Researcher: The target is a bacterial deoxynucleotide monophosphate kinase: MSNIIAFTGKARSGKDTSCSIVKNILEDEYGYNVAVMAYADNLKLSASKIFDLTWNDLYGETKETPQVFDLSYHELMFKVAEAMEFTFRGERYHNDFKLMSELTGRLIMELKKVAKPTLLTRLGFSKKYKFSSRQIQQIWGTEVIRKVMGDKFWAKDLEKRMANFFEVCSLKN

The starting design is a 66-residue minibinder: ESLYPDDEELFELFIEFLIYLARKRARAQGRELNPREALRSTSREELEDFQRAYESAREFVRRLRQ

A model of the two together, with the target as the first chain:
Amino acid sequence: MSNIIAFTGKARSGKDTSCSIVKNILEDEYGYNVAVMAYADNLKLSASKIFDLTWNDLYGETKETPQVFDLSYHELMFKVAEAMEFTFRGERYHNDFKLMSELTGRLIMELKKVAKPTLLTRLGFSKKYKFSSRQIQQIWGTEVIRKVMGDKFWAKDLEKRMANFFEVCSLKN
Amino acid sequence: ESLYPDDEELFELFIEFLIYLARKRARAQGRELNPREALRSTSREELEDFQRAYESAREFVRRLRQ
Repeated sequence: MSNIIAFTGKARSGKDTSCSIVKNILEDEYGYNVAVMAYADNLKLSASKIFDLTWNDLYGETKETPQVFDLSYHELMFKVAEAMEFTFRGERYHNDFKLMSELTGRLIMELKKVAKPTLLTRLGFSKKYKFSSRQIQQIWGTEVIRKVMGDKFWAKDLEKRMANFFEVCSLKN
Repeated sequence: ESLYPDDEELFELFIEFLIYLARKRARAQGRELNPREALRSTSREELEDFQRAYESAREFVRRLRQ
């Protein structure tokens, strides 16, 4: 029988620190095989593949720093397809032209609402805009994925990841 | 607006997407296809499914353009 301990709280509430402490105690003092999973893990992974975000962009000090990104529909659609294939390997979402077009179109639409065009874009010479990794993650997770694929998408994804972990642990016996 | 493709641009993107998918399937089998070979490898049944997906995407993109 597998056990789950859940931590909840607002961003920067110390829940990650608490989770690390509990994991270390369970592993070091009690010898359990412990996995740590967050709702946002696959959200961050897929967003990072679309926009080539670094670890610092996702988890560190550059998360809030605006960066320049190209909002070309053509390039983004293939980036979205690759990100969906990489992140959700068994689901084959990347095969669906309609789905990839909807995700890409909504992603551009929502990012443009918060983005600042570069000077060349204001003059009509490029499609480059400034926004931060935090803006990307918030928009991708809520305004794009939940709107197109369903409000419960990330919760179901976490459930699938937990089930896979328990199955793998069972097989290693 | 200019961020979203018109019908012709979207159709060209759709063709590139079919080639992309066919090439991924071939690479999983250890083969590399050129674009013409990739298009020929798509079955009639697959093309019918993709046609429906393209038409749905076109209507969606048209609404984004206005």

Where do they meet?

Modeller: On a mostly helical target surface, where Y73, M77, F78, F97 and I108 offer nonpolar packing among charged residues such as E85, K98 and E102. The binder uses its opening loop and helices 1 and 3. All structures and outcomes here are computed, and none has been measured.

Researcher: What does F to E at position 60 do?

Modeller: Binder F60, in helix 3, rests against target E102. Predicted affinity is about the same, so the starting design remains the incumbent. E60 finds no lasting partner, and contacts shift elsewhere, with binder Y4 gaining a hydrogen bond to the target's G105 backbone. The ring appears dispensable.

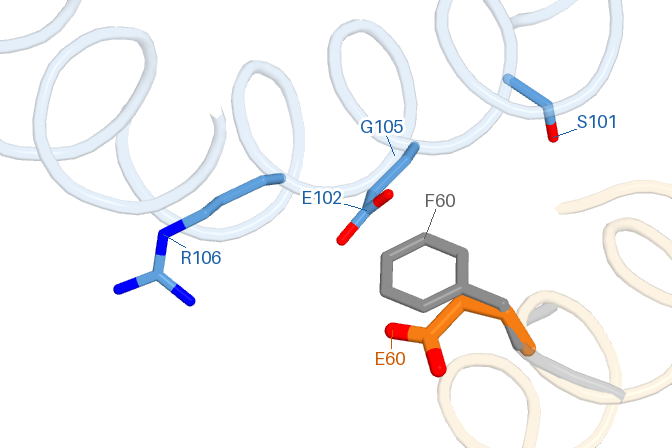
F to E at position 60, with the old side chain gray, the new one orange, and target S101, E102, G105 and R106 blue. Here and below, any dashes link polar atoms that lie close in one sampled model; the discussion ignores those that don't recur across predictions.

Researcher: And L to D at position 64?

Modeller: Binder L64, further along helix 3, covers target G105. Computed binding goes down sharply, and the binder cannot be placed reliably. Glycine leaves room for a neighbor to approach closely, and burying a carboxylate there is probably costly.

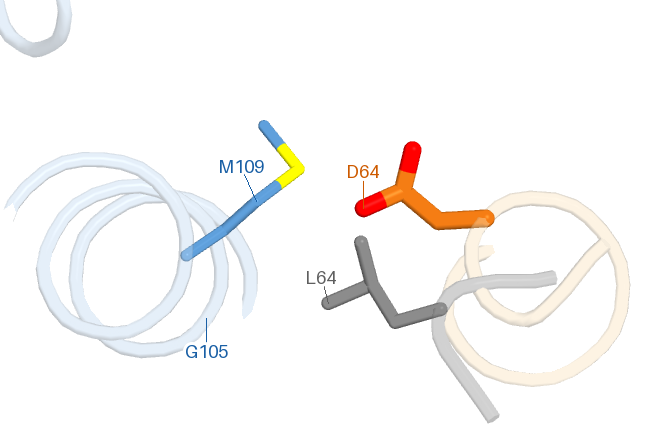
L to D at position 64, with target G105 and M109.

Researcher: What about Y to W at position 20?

Modeller: Binder Y20, in helix 1, lies against target F78 and E82. Predicted affinity is higher, and this design becomes the incumbent. W20 keeps both partners and adds target A81 and H94, while binder E16 also reaches target F78. The broader indole likely fills this patch more completely.

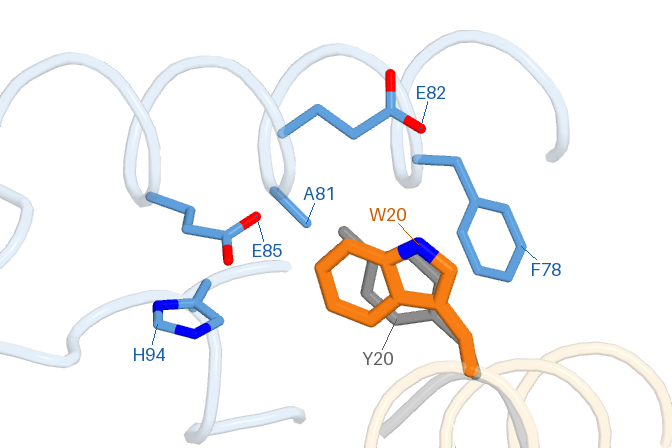
Y to W at position 20, with target F78, A81, E82 and H94.

Researcher: How does F to Y at position 17 fare?

Modeller: Binder F17, also in helix 1, sits among target M77, F78, N95, F97 and M100. Computed binding hardly moves, so F17 stays. Tyrosine hydrogen-bonds to the target's H94 backbone and touches A81 but leaves N95 and M100. The gains and losses may cancel.

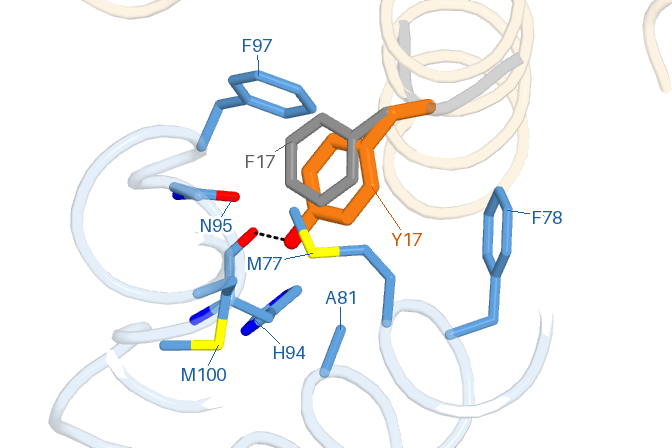
F to Y at position 17, with target M77, F78, H94 and F97.

Researcher: Take K to A at position 24, S to T at position 56 and F to L at position 60 together.

Modeller: Binder K24, in helix 1, forms a salt bridge with target E85, while S56 and F60 in helix 3 touch target K98 and E102. The combination is disfavored by the calculation. T56 and L60 keep those partners, but A24 only grazes target E85. The missing salt bridge is a plausible cause, though it is not isolated.

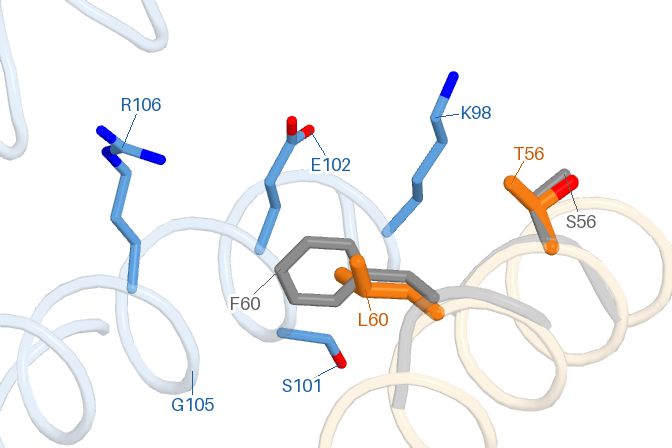
F to L at position 60 and S to T at position 56, with target K98, S101 and E102.

Researcher: What happens with S to N at position 2?

Modeller: Binder S2, in the opening loop, makes a backbone hydrogen bond to target K127. Predicted affinity is essentially unchanged, and the incumbent stands. N2 has no persistent contact, suggesting that this bond contributes little.

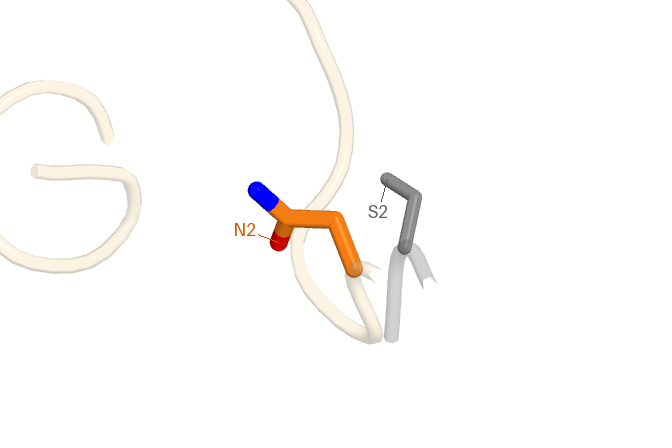
S to N at position 2, with no target residue near enough to draw.

Researcher: And N to T at position 34 with F to Y at position 60?

Modeller: Binder N34, in a loop, has no regular target partner, and F60 meets target E102. The calculation shows no real preference, so neither mutation is kept. T34 stays unengaged, while Y60 adds hydrogen bonds to the target backbone at E102 and R106. These may merely repay the cost of taking the hydroxyl out of water.

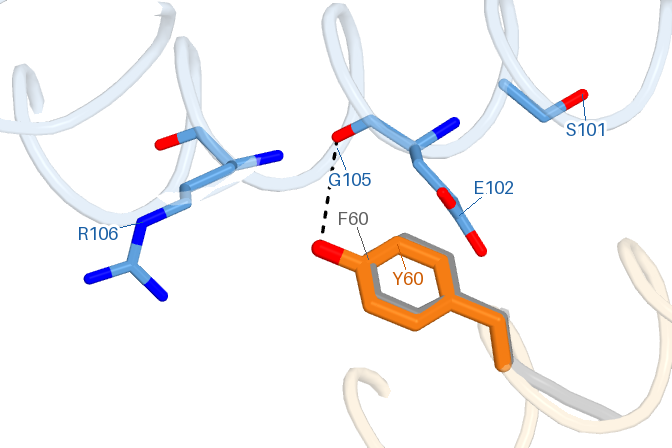
F to Y at position 60, with target S101, E102, G105 and R106.

Researcher: What about E to D at position 1?

Modeller: Binder E1, at the chain's tip, makes no stable contact. Computed binding stays level, and E1 remains. D1 is equally unengaged and carries the same charge, which likely explains the result.

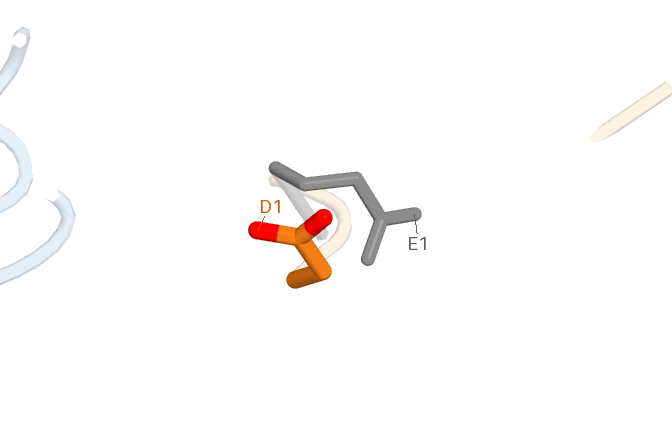
E to D at position 1, with no target residue close enough to show.

Researcher: And F to Y at position 60 alone?

Modeller: The incumbent's F60 leans on target E102. Predicted affinity is again similar, so phenylalanine stays. Y60 touches target S101 and E102 and makes the same backbone hydrogen bonds as before. It therefore seems unlikely that binder T34 was masking a benefit.

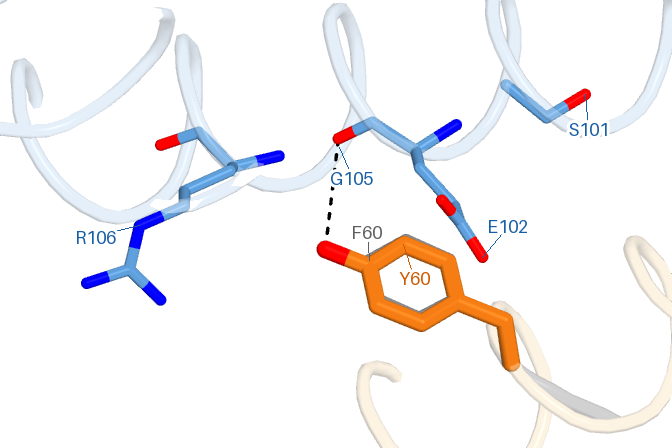
F to Y at position 60, beside target S101, E102 and R106.

Researcher: How about P to Y at position 5 with L to T at position 13?

Modeller: Binder P5, in the opening loop, touches target Y73, and L13 in helix 1 nestles among target Y73, H74, M77 and F78. The pair is strongly disfavored by the calculation, leaving no trustworthy binding arrangement. A small, polar threonine could underfill that largely nonpolar patch, or losing proline could loosen the loop. Their effects cannot be separated.

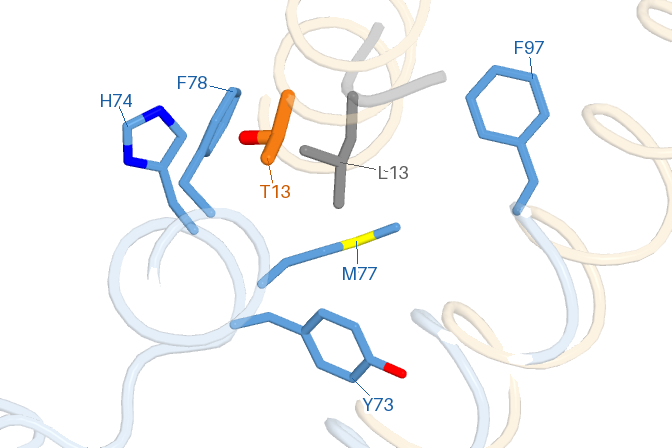
L to T at position 13, with target Y73, H74, M77 and F78.

Researcher: What comes of K to R at position 24 with A to T at position 57?

Modeller: Binder K24 pairs with target E85, and A57 in helix 3 sits against target F97. Computed binding goes down. R24 keeps the salt bridge and T57 still touches target F97, but binder L10 loses that ring, while binder S56 gains a hydrogen bond to target K98. Branched threonine might crowd the packing, though the contacts do not clearly explain the drop.

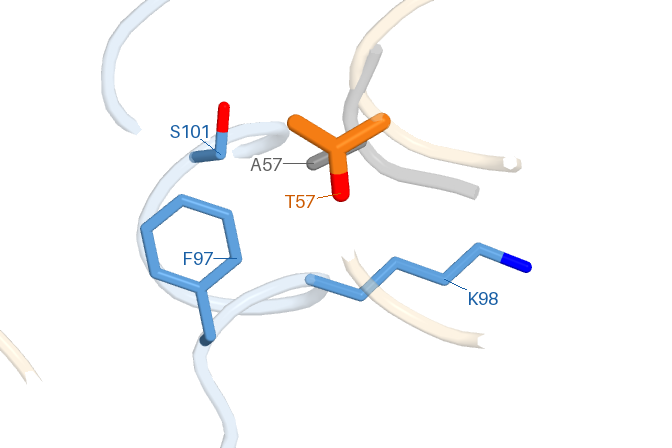
A to T at position 57, with target F97, K98 and S101.

Researcher: And D to R at position 49 with F to M at position 50?

Modeller: Both are in binder helix 3, where D49 has no consistent partner and F50 just brushes target N95. This design is favored by the calculation and becomes the incumbent. R49 and M50 only skim target N95, with M50 also grazing target F97. Such faint contacts do not explain the gain, and neither mutation can be credited alone.

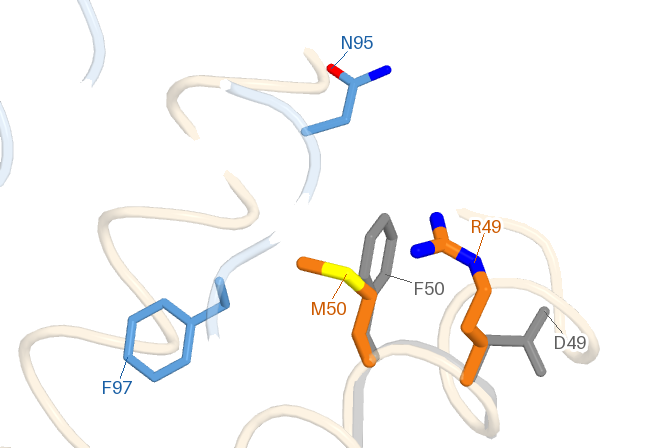
F to M at position 50 and D to R at position 49, with target N95 and F97.

Researcher: Consider L to Y at position 21 with F to K at position 60.

Modeller: Binder L21, in helix 1, contacts target H94 and N95, and F60 contacts target E102. Predicted affinity is much lower. Y21 retains its neighbors and hydrogen-bonds to target R92. K60 forms a salt bridge with target E102 but also approaches the target's positive K98. Repulsion there, or tyrosine's extra bulk, may outweigh the new bonds.

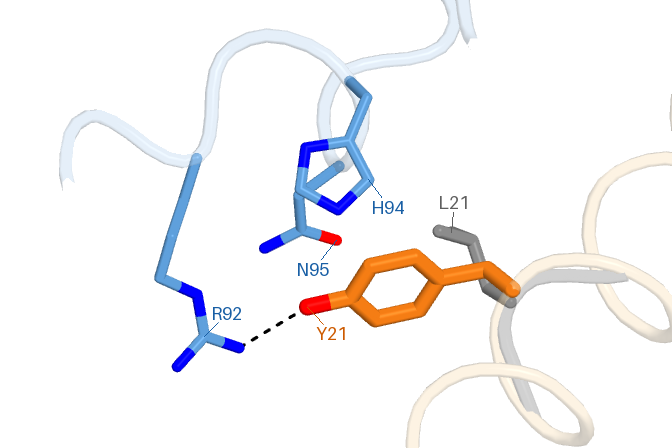
L to Y at position 21, with target R92, H94 and N95.

Researcher: What about F to Y at position 17, E to A at position 48 and M to H at position 50?

Modeller: Binder F17 now touches target M77, F78, N95, D96, F97 and M100. In binder helix 3, E48 has no lasting contact and M50 grazes target N95 and F97. Computed binding goes up, and all three mutations enter the incumbent. Y17 rests on target M77 and F97 and hydrogen-bonds to the target backbone at H94, N95 and D96. A48 stays unengaged, and H50 brushes target N95. The fuller hydrogen bonding may help, but tyrosine alone made no difference earlier, so any benefit from it probably depends on the other mutations.

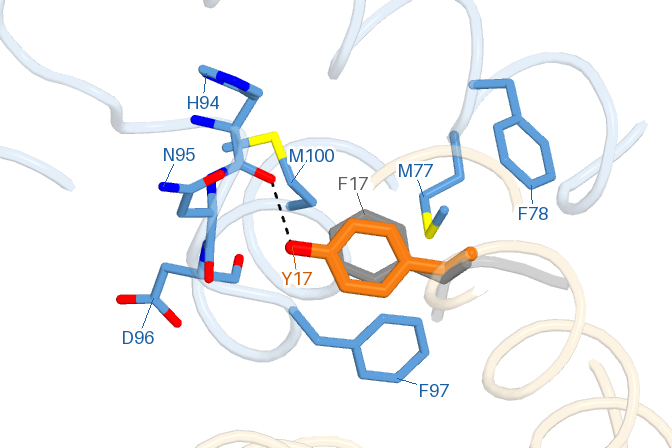
F to Y at position 17, with target M77, H94, N95, D96 and F97.

Researcher: How does Y to R at position 17 with K to Y at position 24 compare?

Modeller: Binder Y17 has the packing and backbone bonds just described, and K24 pairs with target E85. Computed binding goes down steeply. R17 retains only target F97 and the H94 backbone bond, and Y24 replaces the salt bridge with a hydrogen bond. Binder W20 also loses target A81 and E82. A charge in a partly nonpolar pocket and the lost ion pair could both contribute.

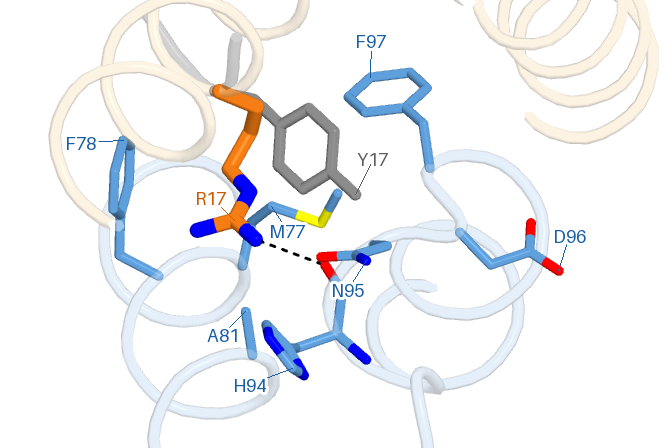
Y to R at position 17, with target M77, H94, N95, D96 and F97.

Researcher: And P to H at position 5, E to Y at position 16 and K to L at position 24?

Modeller: Binder P5 touches target Y73, E16 in helix 1 hydrogen-bonds to target H74 and lies against target F78, and K24 bridges to target E85. Predicted affinity is far lower, and the modelled complex is too uncertain to read. Leucine cannot form the salt bridge, but any of the three mutations could be responsible.

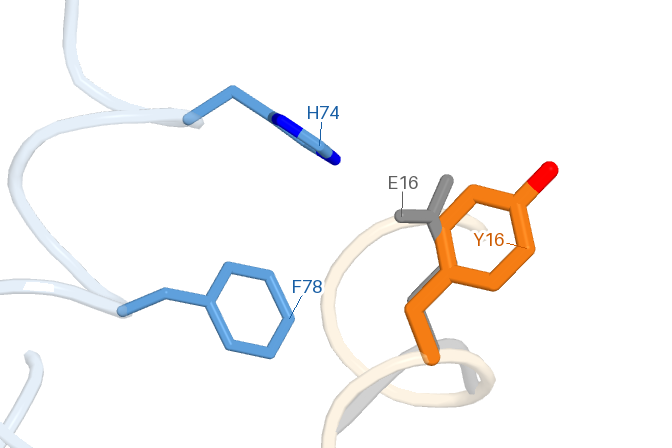
E to Y at position 16, with target H74 and F78.

Researcher: Which design is best overall?

Modeller: The incumbent carrying Y17, W20, A48, R49 and H50. Its predicted affinity is much higher than the starting design's, and its interface is modelled with confidence.

Its sequence is: ESLYPDDEELFELFIEYLIWLARKRARAQGRELNPREALRSTSREELARHQRAYESAREFVRRLRQ

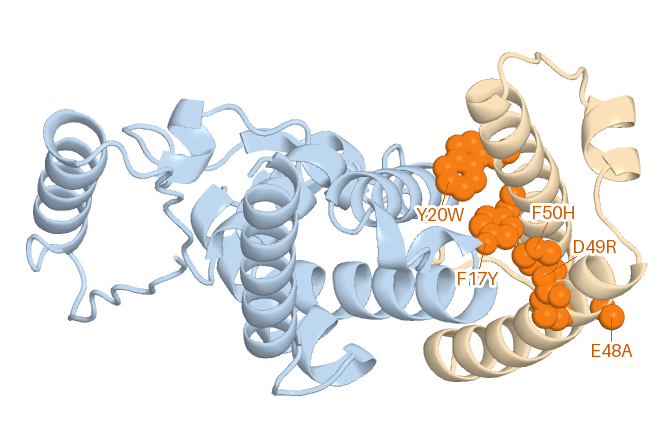
The whole final complex, with the target pale blue, the binder pale orange and side chains that differ from the start as orange spheres.

Researcher: What does this target want from a binder?

Modeller: The predictions favor broad packing from helix 1, most clearly tryptophan at position 20 against target F78, A81, E82 and H94. An aromatic ring suits position 17, where tyrosine can also reach the target backbone. The favored design keeps a positive K24 opposite target E85, nonpolar L13 and L21, E16 beside target H74 and a small A57 against target F97. Its loop residues L3, Y4 and P5 cover the region around target Y73 and I108. Support for these retained residues comes from contacts or combined mutations, and A48, R49 and H50 are likewise favored only in combination.

The predictions argue most directly against aspartate in place of binder L64. Less certainly, they disfavor threonine at position 13, arginine at position 17 and losing the charge at position 24. Positions 1 and 2 tolerate the mutations tried, and position 60 accepts glutamate or tyrosine, though lysine there risks repulsion from target K98. An extra hydrogen bond or salt bridge does not by itself mean higher predicted affinity.